A methionine on the target, arginyl-tRNA-protein transferase, lies where the first and fourth helices of a 92-residue minibinder converge.

Target sequence: MTEQTIKVVIVDDHQVVIDGFMARLQLEPDIDVIGTASNGIEALEVISQLDPDVILMDISMPIMNGIDATAQIKKQYPDAKVLMLTMHDNREYIMKVMQVGAMGYMLKEISAEKMVQAIKTVNQGATYFCETTSQTIFTQATVPISDPEVNPLSRREEGILKHVAQGLSSKQIAKALDISYRTVETHRQNIKHKLDLHSTAELAKYALEKGLVD

Starting binder: SRYDDLKFAAYMSAMAYLDAQVLGGDAKAALKNFLEVMSQLADMAPQEEAQNLYDEYMERLLEAHENGIFLGYQELVKIVSEFLERLERIRQ

Structure prediction before any mutation:
């Protein structure tokens, strides 16, 4: 029955933004805003004194921007969880945010409900990244280019399949490719899964039908 | 470029694997997706060493998962960054 609140610090160089977040968060019984800071240097001092669970960190600040501040925070307080705030959904910023150790990235105009969800998610040790840009890029990168003959297999997988079709055992394939037997077996399982095939005979038949055999 | 998009996807799929572990999702499916993104990155390099690099990371990640070793946020970011750095050296 004892409630534990999530201790939050808000870092932004605009007092109107800080006030807006405090108003949105003070309605939430599980979240306690315990401090604020107006730049990255001030944030380091506040964090050392208050030991917050989650830090809401604006990216665009004078003196020390939020990305540089997060890098220093994670160096000094590796258990601190940083949730970055931005006006714009930008792939380049998202990559930098992940690389400096922030666990989340969201737009400042996010709904109060989603903001609370992001804070709780990051507090658990999971991540929260803005879906719009992230999902678009991820979908485009992993969806095959429209081509009637798209090959689902990597070049390594094709090479292994060709050797299987030639009658080589996994040990012979491992020797031929100078890789471990375990690696060959893993690739064979991946090939079977990708092609929905279940036997060496089916793999060999597929390789012949697709012209993969030399 | 497709290569730049796949680099971003590598970080995002690694985070999806983390999130599945922490929040109770399908971690094995998330790991397969993460490995597939890394495989596609390696496949874009013509050098055979890129396939060997992928095999090294595939074995490491599958072994960790099968043995119940939790790879946290910092470890996963480090793994992706190291893979990408080594892949870039191979591509040069």
């Amino acid at each position: 029955m004892t409630e534990q609140t999530i201790k939050v610090v808000i870092v932004d160089d605009h007092q109107v933004v800080i006030d807006g977040f405090m108003a949105r968060l003070q309605l939430e019984p599980d979240i306690d805003v315990i401090g604020t800071a107006s730049n990255g240097i001030e944030a380091l001092e506040v964090i050392s004194q208050l030991d917050p669970d989650v830090i809401l960190m604006d990216i665009s600040m004078p003196i020390m921007n939020g990305i540089d501040a997060t890098a220093q925070i994670k160096k000094q307080y590796p258990d601190a969880k940083v949730l970055m705030l931005t006006m714009h959904d930008n792939r380049e910023y998202i990559m930098k945010v992940m690389q400096v150790g922030a666990m989340g990235y969201m737009l400042k105009e996010i709904s109060a409900e989603k903001m609370v969800q992001a804070i709780k998610t990051v507090n658990q040790g999971a991540t929260y990244f803005c879906e719009t840009t992230s999902q678009t890029i991820f979908t485009q990168a992993t969806v095959p280019i429209s081509d009637p003959e798209v090959n689902p297999l990597s070049r390594r997988e094709e090479g292994i399949l060709k050797h299987v079709a030639q009658g080589l055992s996994s040990k012979q394939i491992a020797k031929a490719l100078d890789i471990s037997y375990r690696t060959v077996e893993t690739h064979r399982q991946n090939i079977k899964h990708k092609l929905d095939l279940h036997s060496t005979a089916e793999l060999a038949k597929y390789a012949l039908e697709k012209g993969l055999v030399d | 470029s497709r290569y730049d998009d796949l680099k971003f996807a590598a970080y995002m799929s690694a985070m999806a694997y983390l999130d599945a572990q922490v929040l109770g999702g399908d971690a094995k499916a998330a790991l397969k997706n993460f490995l597939e993104v890394m495989s596609q990155l390696a496949d874009m390099a013509p050098q055979e060493e890129a396939q060997n690099l992928y095999d090294e990371y595939m074995e490491r990640l599958l072994e960790a998962h099968e043995n119940g070793i939790f790879l946290g946020y910092q470890e996963l970011v480090k793994i992706v960054s190291e893979f990408l750095e080594r892949l870039e050296r191979i591509r040069q």

This residue, target M98, meets binder F8, Y11, M12 and Y73. Elsewhere, acidic side chains on binder helices 2 and 3 pair with target R155, R156 and R182. All structures and binding outcomes are computational estimates, and none has been measured. Each variant carries replacements in the binder and is compared with the template, the best design so far.

## Variant 1

N33Q with A45S is expected to leave binding about as is, and the template stays. Binder Q33 gains packing against target F138, while loop residue S45 keeps the backbone hydrogen bond to target R155.

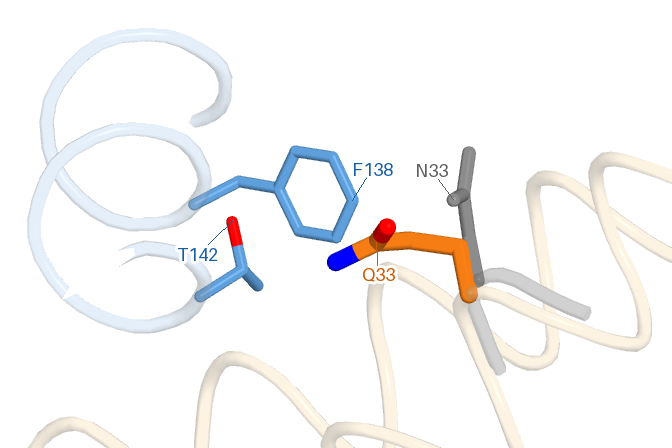
N33Q, with the old side chain gray, the new one orange, and target F138 and T142 blue. Here and below, any dashes link polar atoms that lie close in one sampled model; only those that persist from model to model count as bonds in the text.

## Variant 2

Following N33Q and N52D, the modelled complex shows essentially unchanged binding, so neither is kept. Binder Q33 again reaches target F138, and D52 turns a hydrogen bond with target R156 into a salt bridge, without evident benefit.

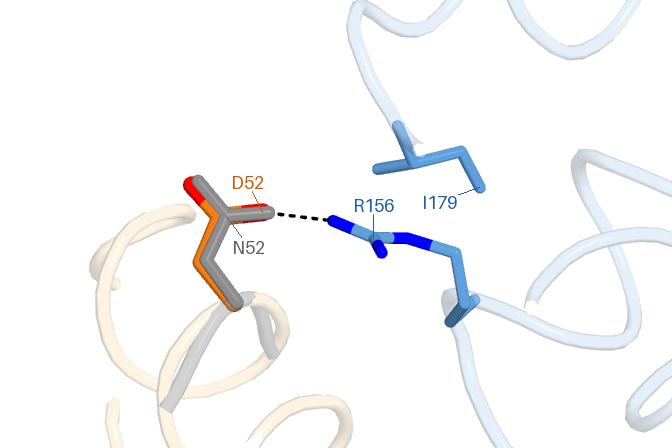
N52D beside target R156 and I179.

## Variant 3

Predicted affinity after A9R and A45G stands below the template's. Binder position 9 trades packing on target F138 for contacts around target Q140, and G45 loses the backbone bond to target R155. Arginine may be too bulky here, or glycine may loosen the loop.

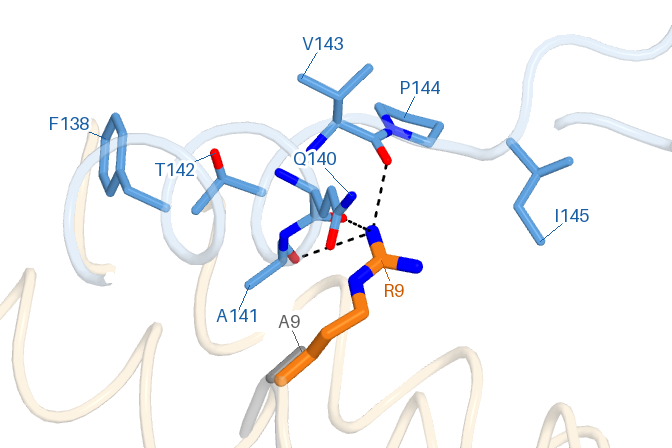
A9R with target F138, Q140, A141 and V143.

## Variant 4

R2Y with L23R is expected to weaken binding. Binder position 2 remains marginal. R23 still rests on target A126, but neighbouring V22 loses target Q124 and A126, suggesting a disturbed fit at this end of helix 1.

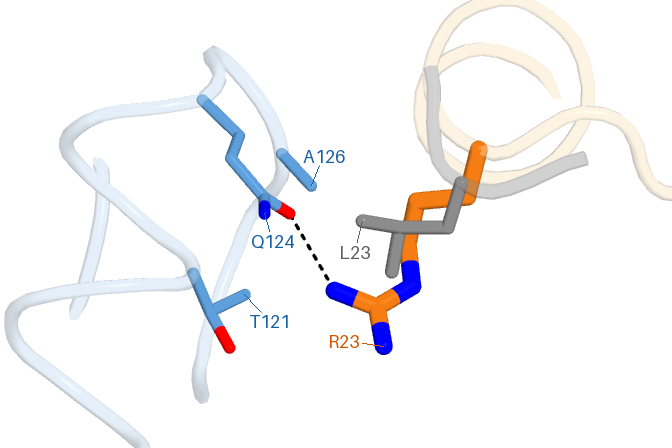
L23R near target Q124 and A126.

## Variant 5

Following V22D and Q51M, the modelled complex shows impaired binding. Binder M51 adds packing on target R155, but D22 abandons the target's Q124–A126 stretch and D19 loses its bonds to target T127. A charge probably suits that stretch less than valine does.

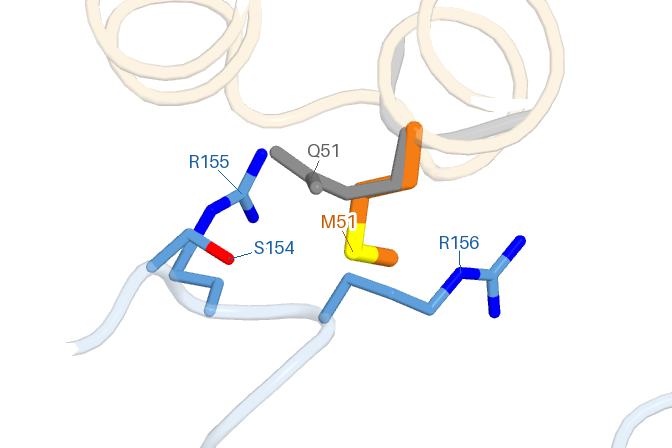
Q51M beside target R155 and R156.

## Variant 6

Predicted affinity after A16E and Q40A stands above the template's, and both are carried forward. Where alanine makes no steady contact, binder E16 hydrogen-bonds to the backbone and side chain of target S134. On helix 2, the smaller A40 settles against target F138, whereas glutamine only grazes target A141. Either change could contribute.

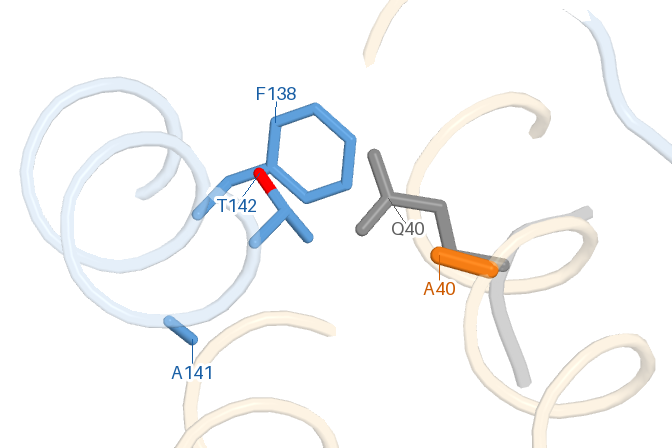
Q40A with target F138 and A141.

## Variant 7

M15R, L18H and A45S together are expected to improve binding, and all enter the template. Binder R15 preserves methionine's packing on target M98, T127 and F129 while adding a hydrogen bond to that threonine. H18 bonds to the backbone of target G125, which leucine only brushes. S45 keeps the existing backbone bond, so the new polar contacts seem the likelier explanation.

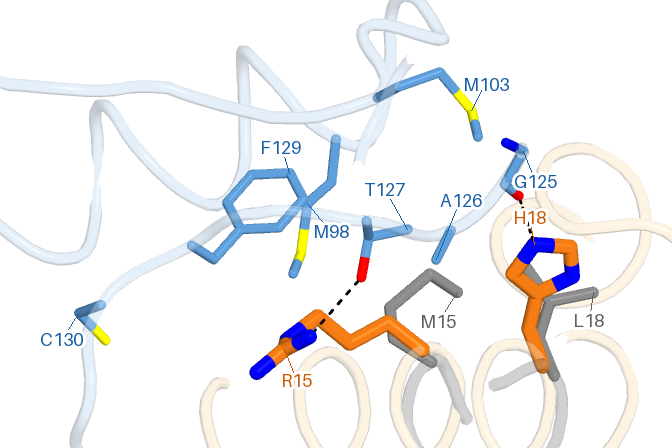
M15R and L18H with target M98, G125, T127 and F129.

## Variant 8

Following E16S and E66R, the modelled complex shows greatly impaired binding. Binder S16, apparently too short, loses the bonds to target S134. On helix 3, R66 puts a positive charge beside target R182, replacing a salt bridge with probable repulsion.

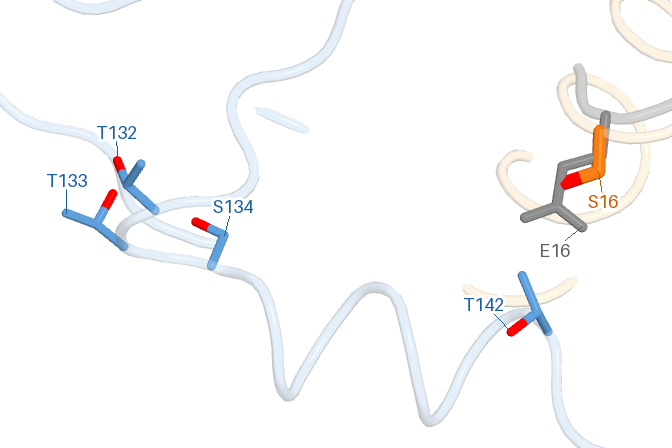
E16S near target T133 and S134.

## Variant 9

Predicted affinity after R15M and A40I falls below the template's. Binder M15 retains only target F129, and H18 loses its bond to target G125. I40 still contacts target F138, although its bulk may alter the fit.

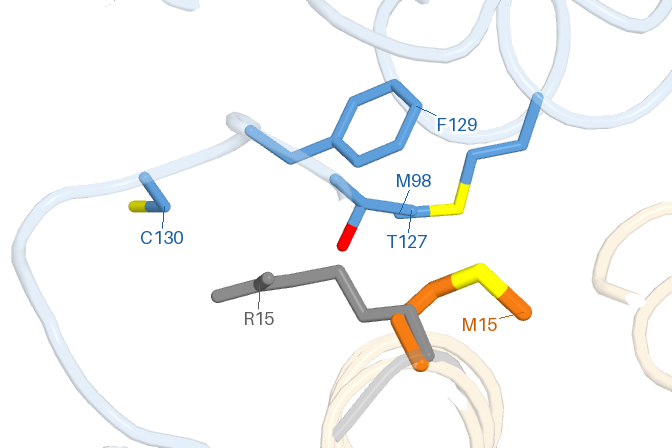
R15M with target M98, T127 and F129.

## Variant 10

D19Y with E63D is expected to weaken binding sharply, despite a new salt bridge from binder D63 to target R182. Y19 still hydrogen-bonds to target T127 but lacks aspartate's packing, and binder R15, H18 and L23 all lose contacts. The large ring may prevent helix 1 from sitting closely against this target loop.

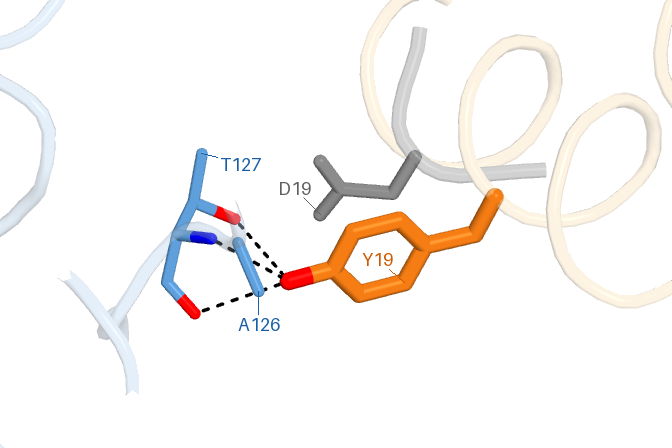
D19Y beside target A126 and T127.

## Variant 11

Following E16Q, D43L and E63M, the modelled complex shows impaired binding and a shifted pose. Binder Q16 exchanges its bonds to target S134 for packing on target F138, and L43 forfeits the salt bridge and backbone bonds to target R155. Packing of M63 on target R182 apparently cannot compensate.

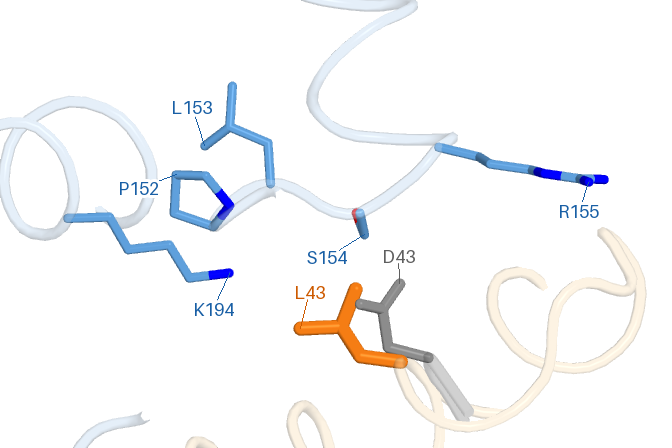
D43L near target S154, R155 and K194.

## Variant 12

Predicted affinity after A9G and V77L stands below the template's. Binder G9 lacks the methyl group that rests on target I137, and may also destabilize helix 1. On helix 4, L77 keeps target M98 but loses target Q99.

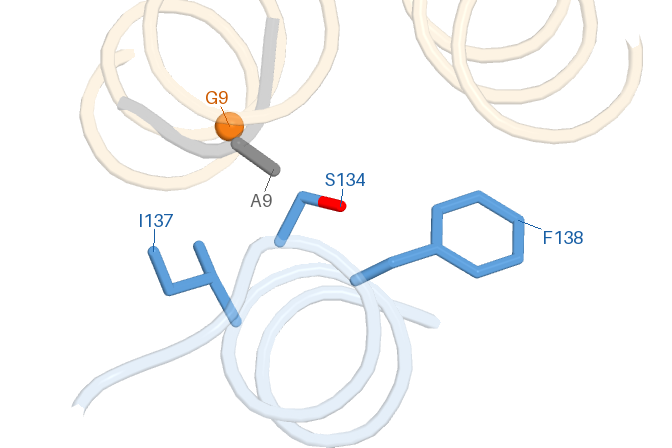
A9G with target S134, I137 and F138.

## Variant 13

M12L with E66Q is expected to weaken binding. Binder position 12 moves from target S134 to target M98 and F138, while R2 and L6 lose contacts. Neutral Q66 gives up the salt bridge to target R182. Either repacking or the missing charge could be responsible.

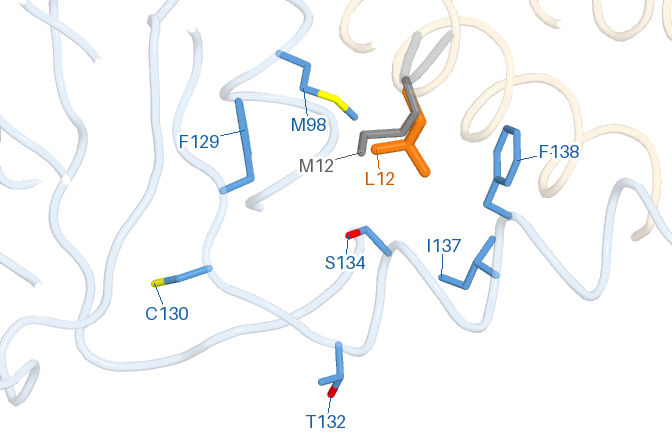
M12L among target M98, S134 and F138.

## Variant 14

Following N33Q and Q74E, the modelled complex shows improved binding, and both join the template. Binder E74 converts simple packing on target K74 into a salt bridge and also touches target G101. Q33 makes fuller contact with target Q135. Earlier variants containing N33Q bring no gain, which points toward the charge pair without isolating it.

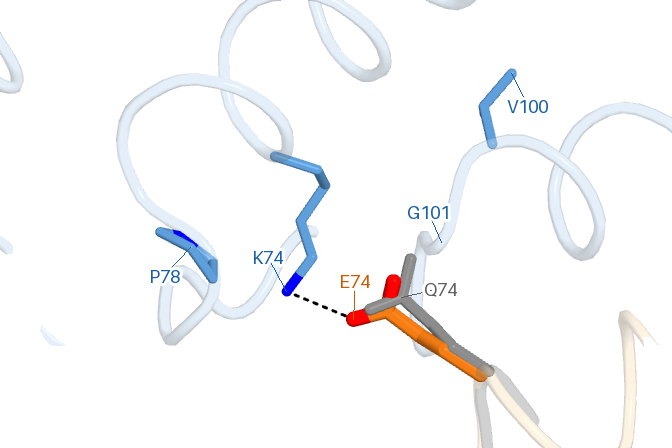
Q74E with target K74 and G101.

## Variant 15

Predicted affinity after D19N and Y73Q stands far below the template's. Binder N19 preserves the hydrogen bonds to target T127. Q73 keeps only that threonine, losing tyrosine's contacts with target M98, A102, M103 and F129, so removal of the broad ring is the likelier cause.

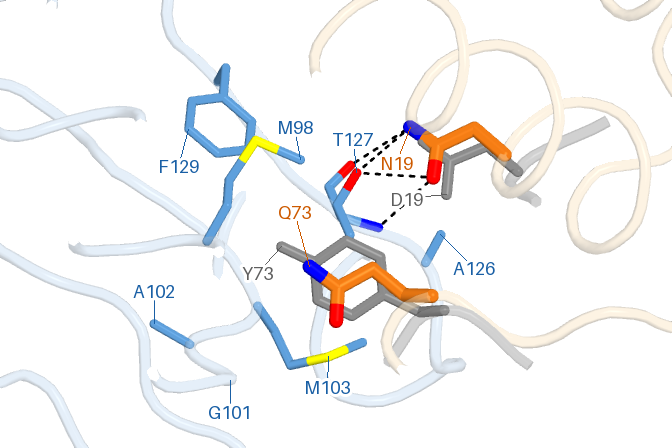
Y73Q and D19N with target M98, M103, T127 and F129.

## Variant 16

Y11Q with M12S is expected to weaken binding severely. No reliable pose emerges, so the new contacts are unknown. In the template, Y11 and M12 together cover target M95, M98 and F129, a nonpolar surface that smaller polar residues probably match poorly.

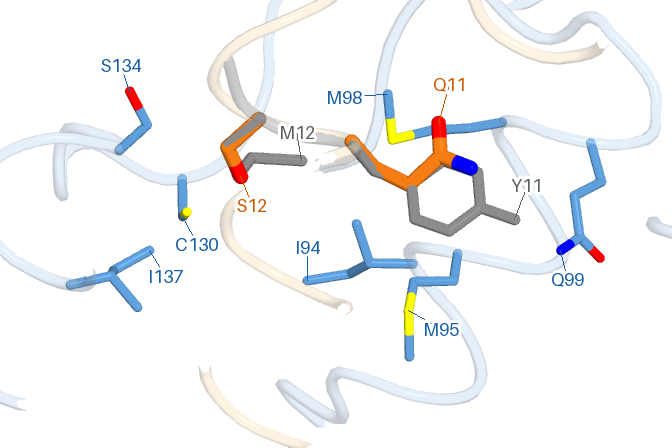
M12S and Y11Q laid onto the template's pose, with target M95, M98 and S134.

## Variant 17

Following D5N and E48K, the modelled complex shows greatly impaired binding. Binder N5 reduces the salt bridge with target R91 to a hydrogen bond. Position 48 loses its glancing contact with target R156, and a lysine near this arginine-rich surface may be repelled even without touching it.

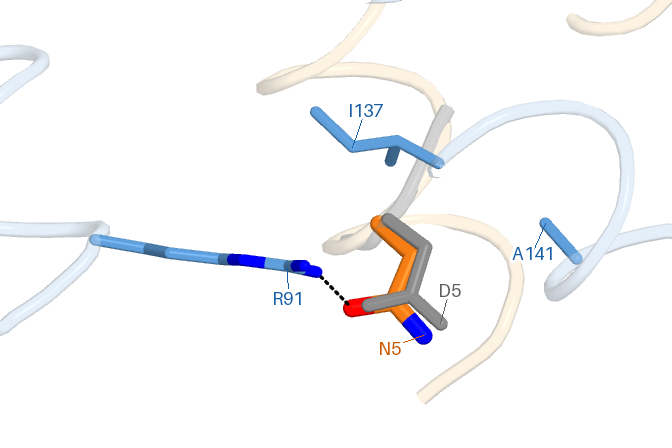
D5N near target R91, I137 and A141.

## Variant 18

Predicted affinity after E36Q, E66K and E74T is below the template's. Binder Q36 only skims target F138, while K66 and T74 lose the salt bridges to target R182 and K74. Binder D43 also loses its bridge to target R155, suggesting broadly poorer charge pairing.

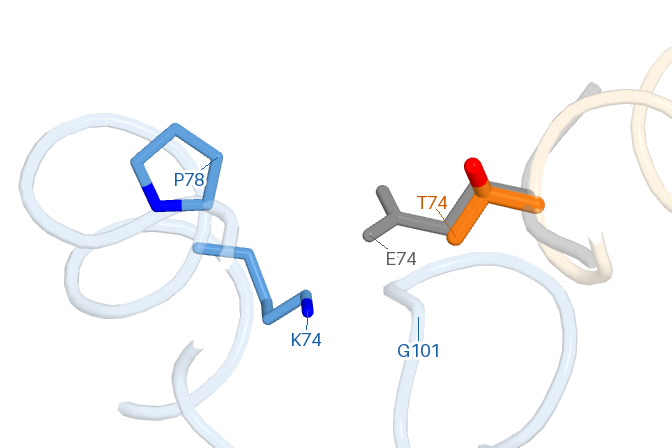
E74T with target K74, P78 and G101.

## The resulting design

The best design is variant 14, which carries M15R, A16E, L18H, N33Q, Q40A, A45S and Q74E and is predicted to bind far better than the start.

Final binder: SRYDDLKFAAYMSAREYHDAQVLGGDAKAALKQFLEVMSALADMSPQEEAQNLYDEYMERLLEAHENGIFLGYEELVKIVSEFLERLERIRQ

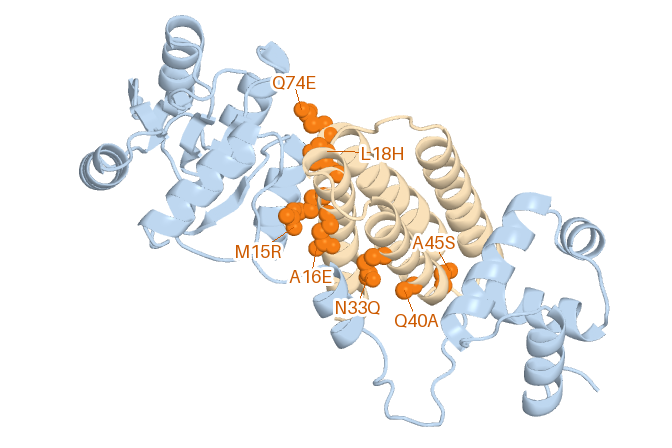
The final complex, with the target pale blue, the binder pale orange and side chains that differ from the start as orange spheres.

## What the target wants

The predictions favor a nonpolar core supported by polar contacts, although replacements always come in combination and individual roles remain inferences. Aromatic binder residues F8, Y11 and Y73, together with M12, cover the surface around target M95 and M98. Alanine suits binder positions 9 and 40, against target I137 and F138. Along helix 1, R15, H18 and a compact D19 hydrogen-bond to the target's G125–T127 loop, while E16 has the length to reach target S134. Acidic binder residues D5, D43, D55, E66 and E74 pair with target R91, R155, R156, R182 and K74, respectively.

The predictions disfavor variants that neutralize or reverse these charge pairs, exchange core residues for smaller polar ones, or place glycine or arginine at binder position 9, tyrosine at 19 or aspartate at 22. An added salt bridge is no guarantee of improvement, as the variants containing N52D and E63D illustrate.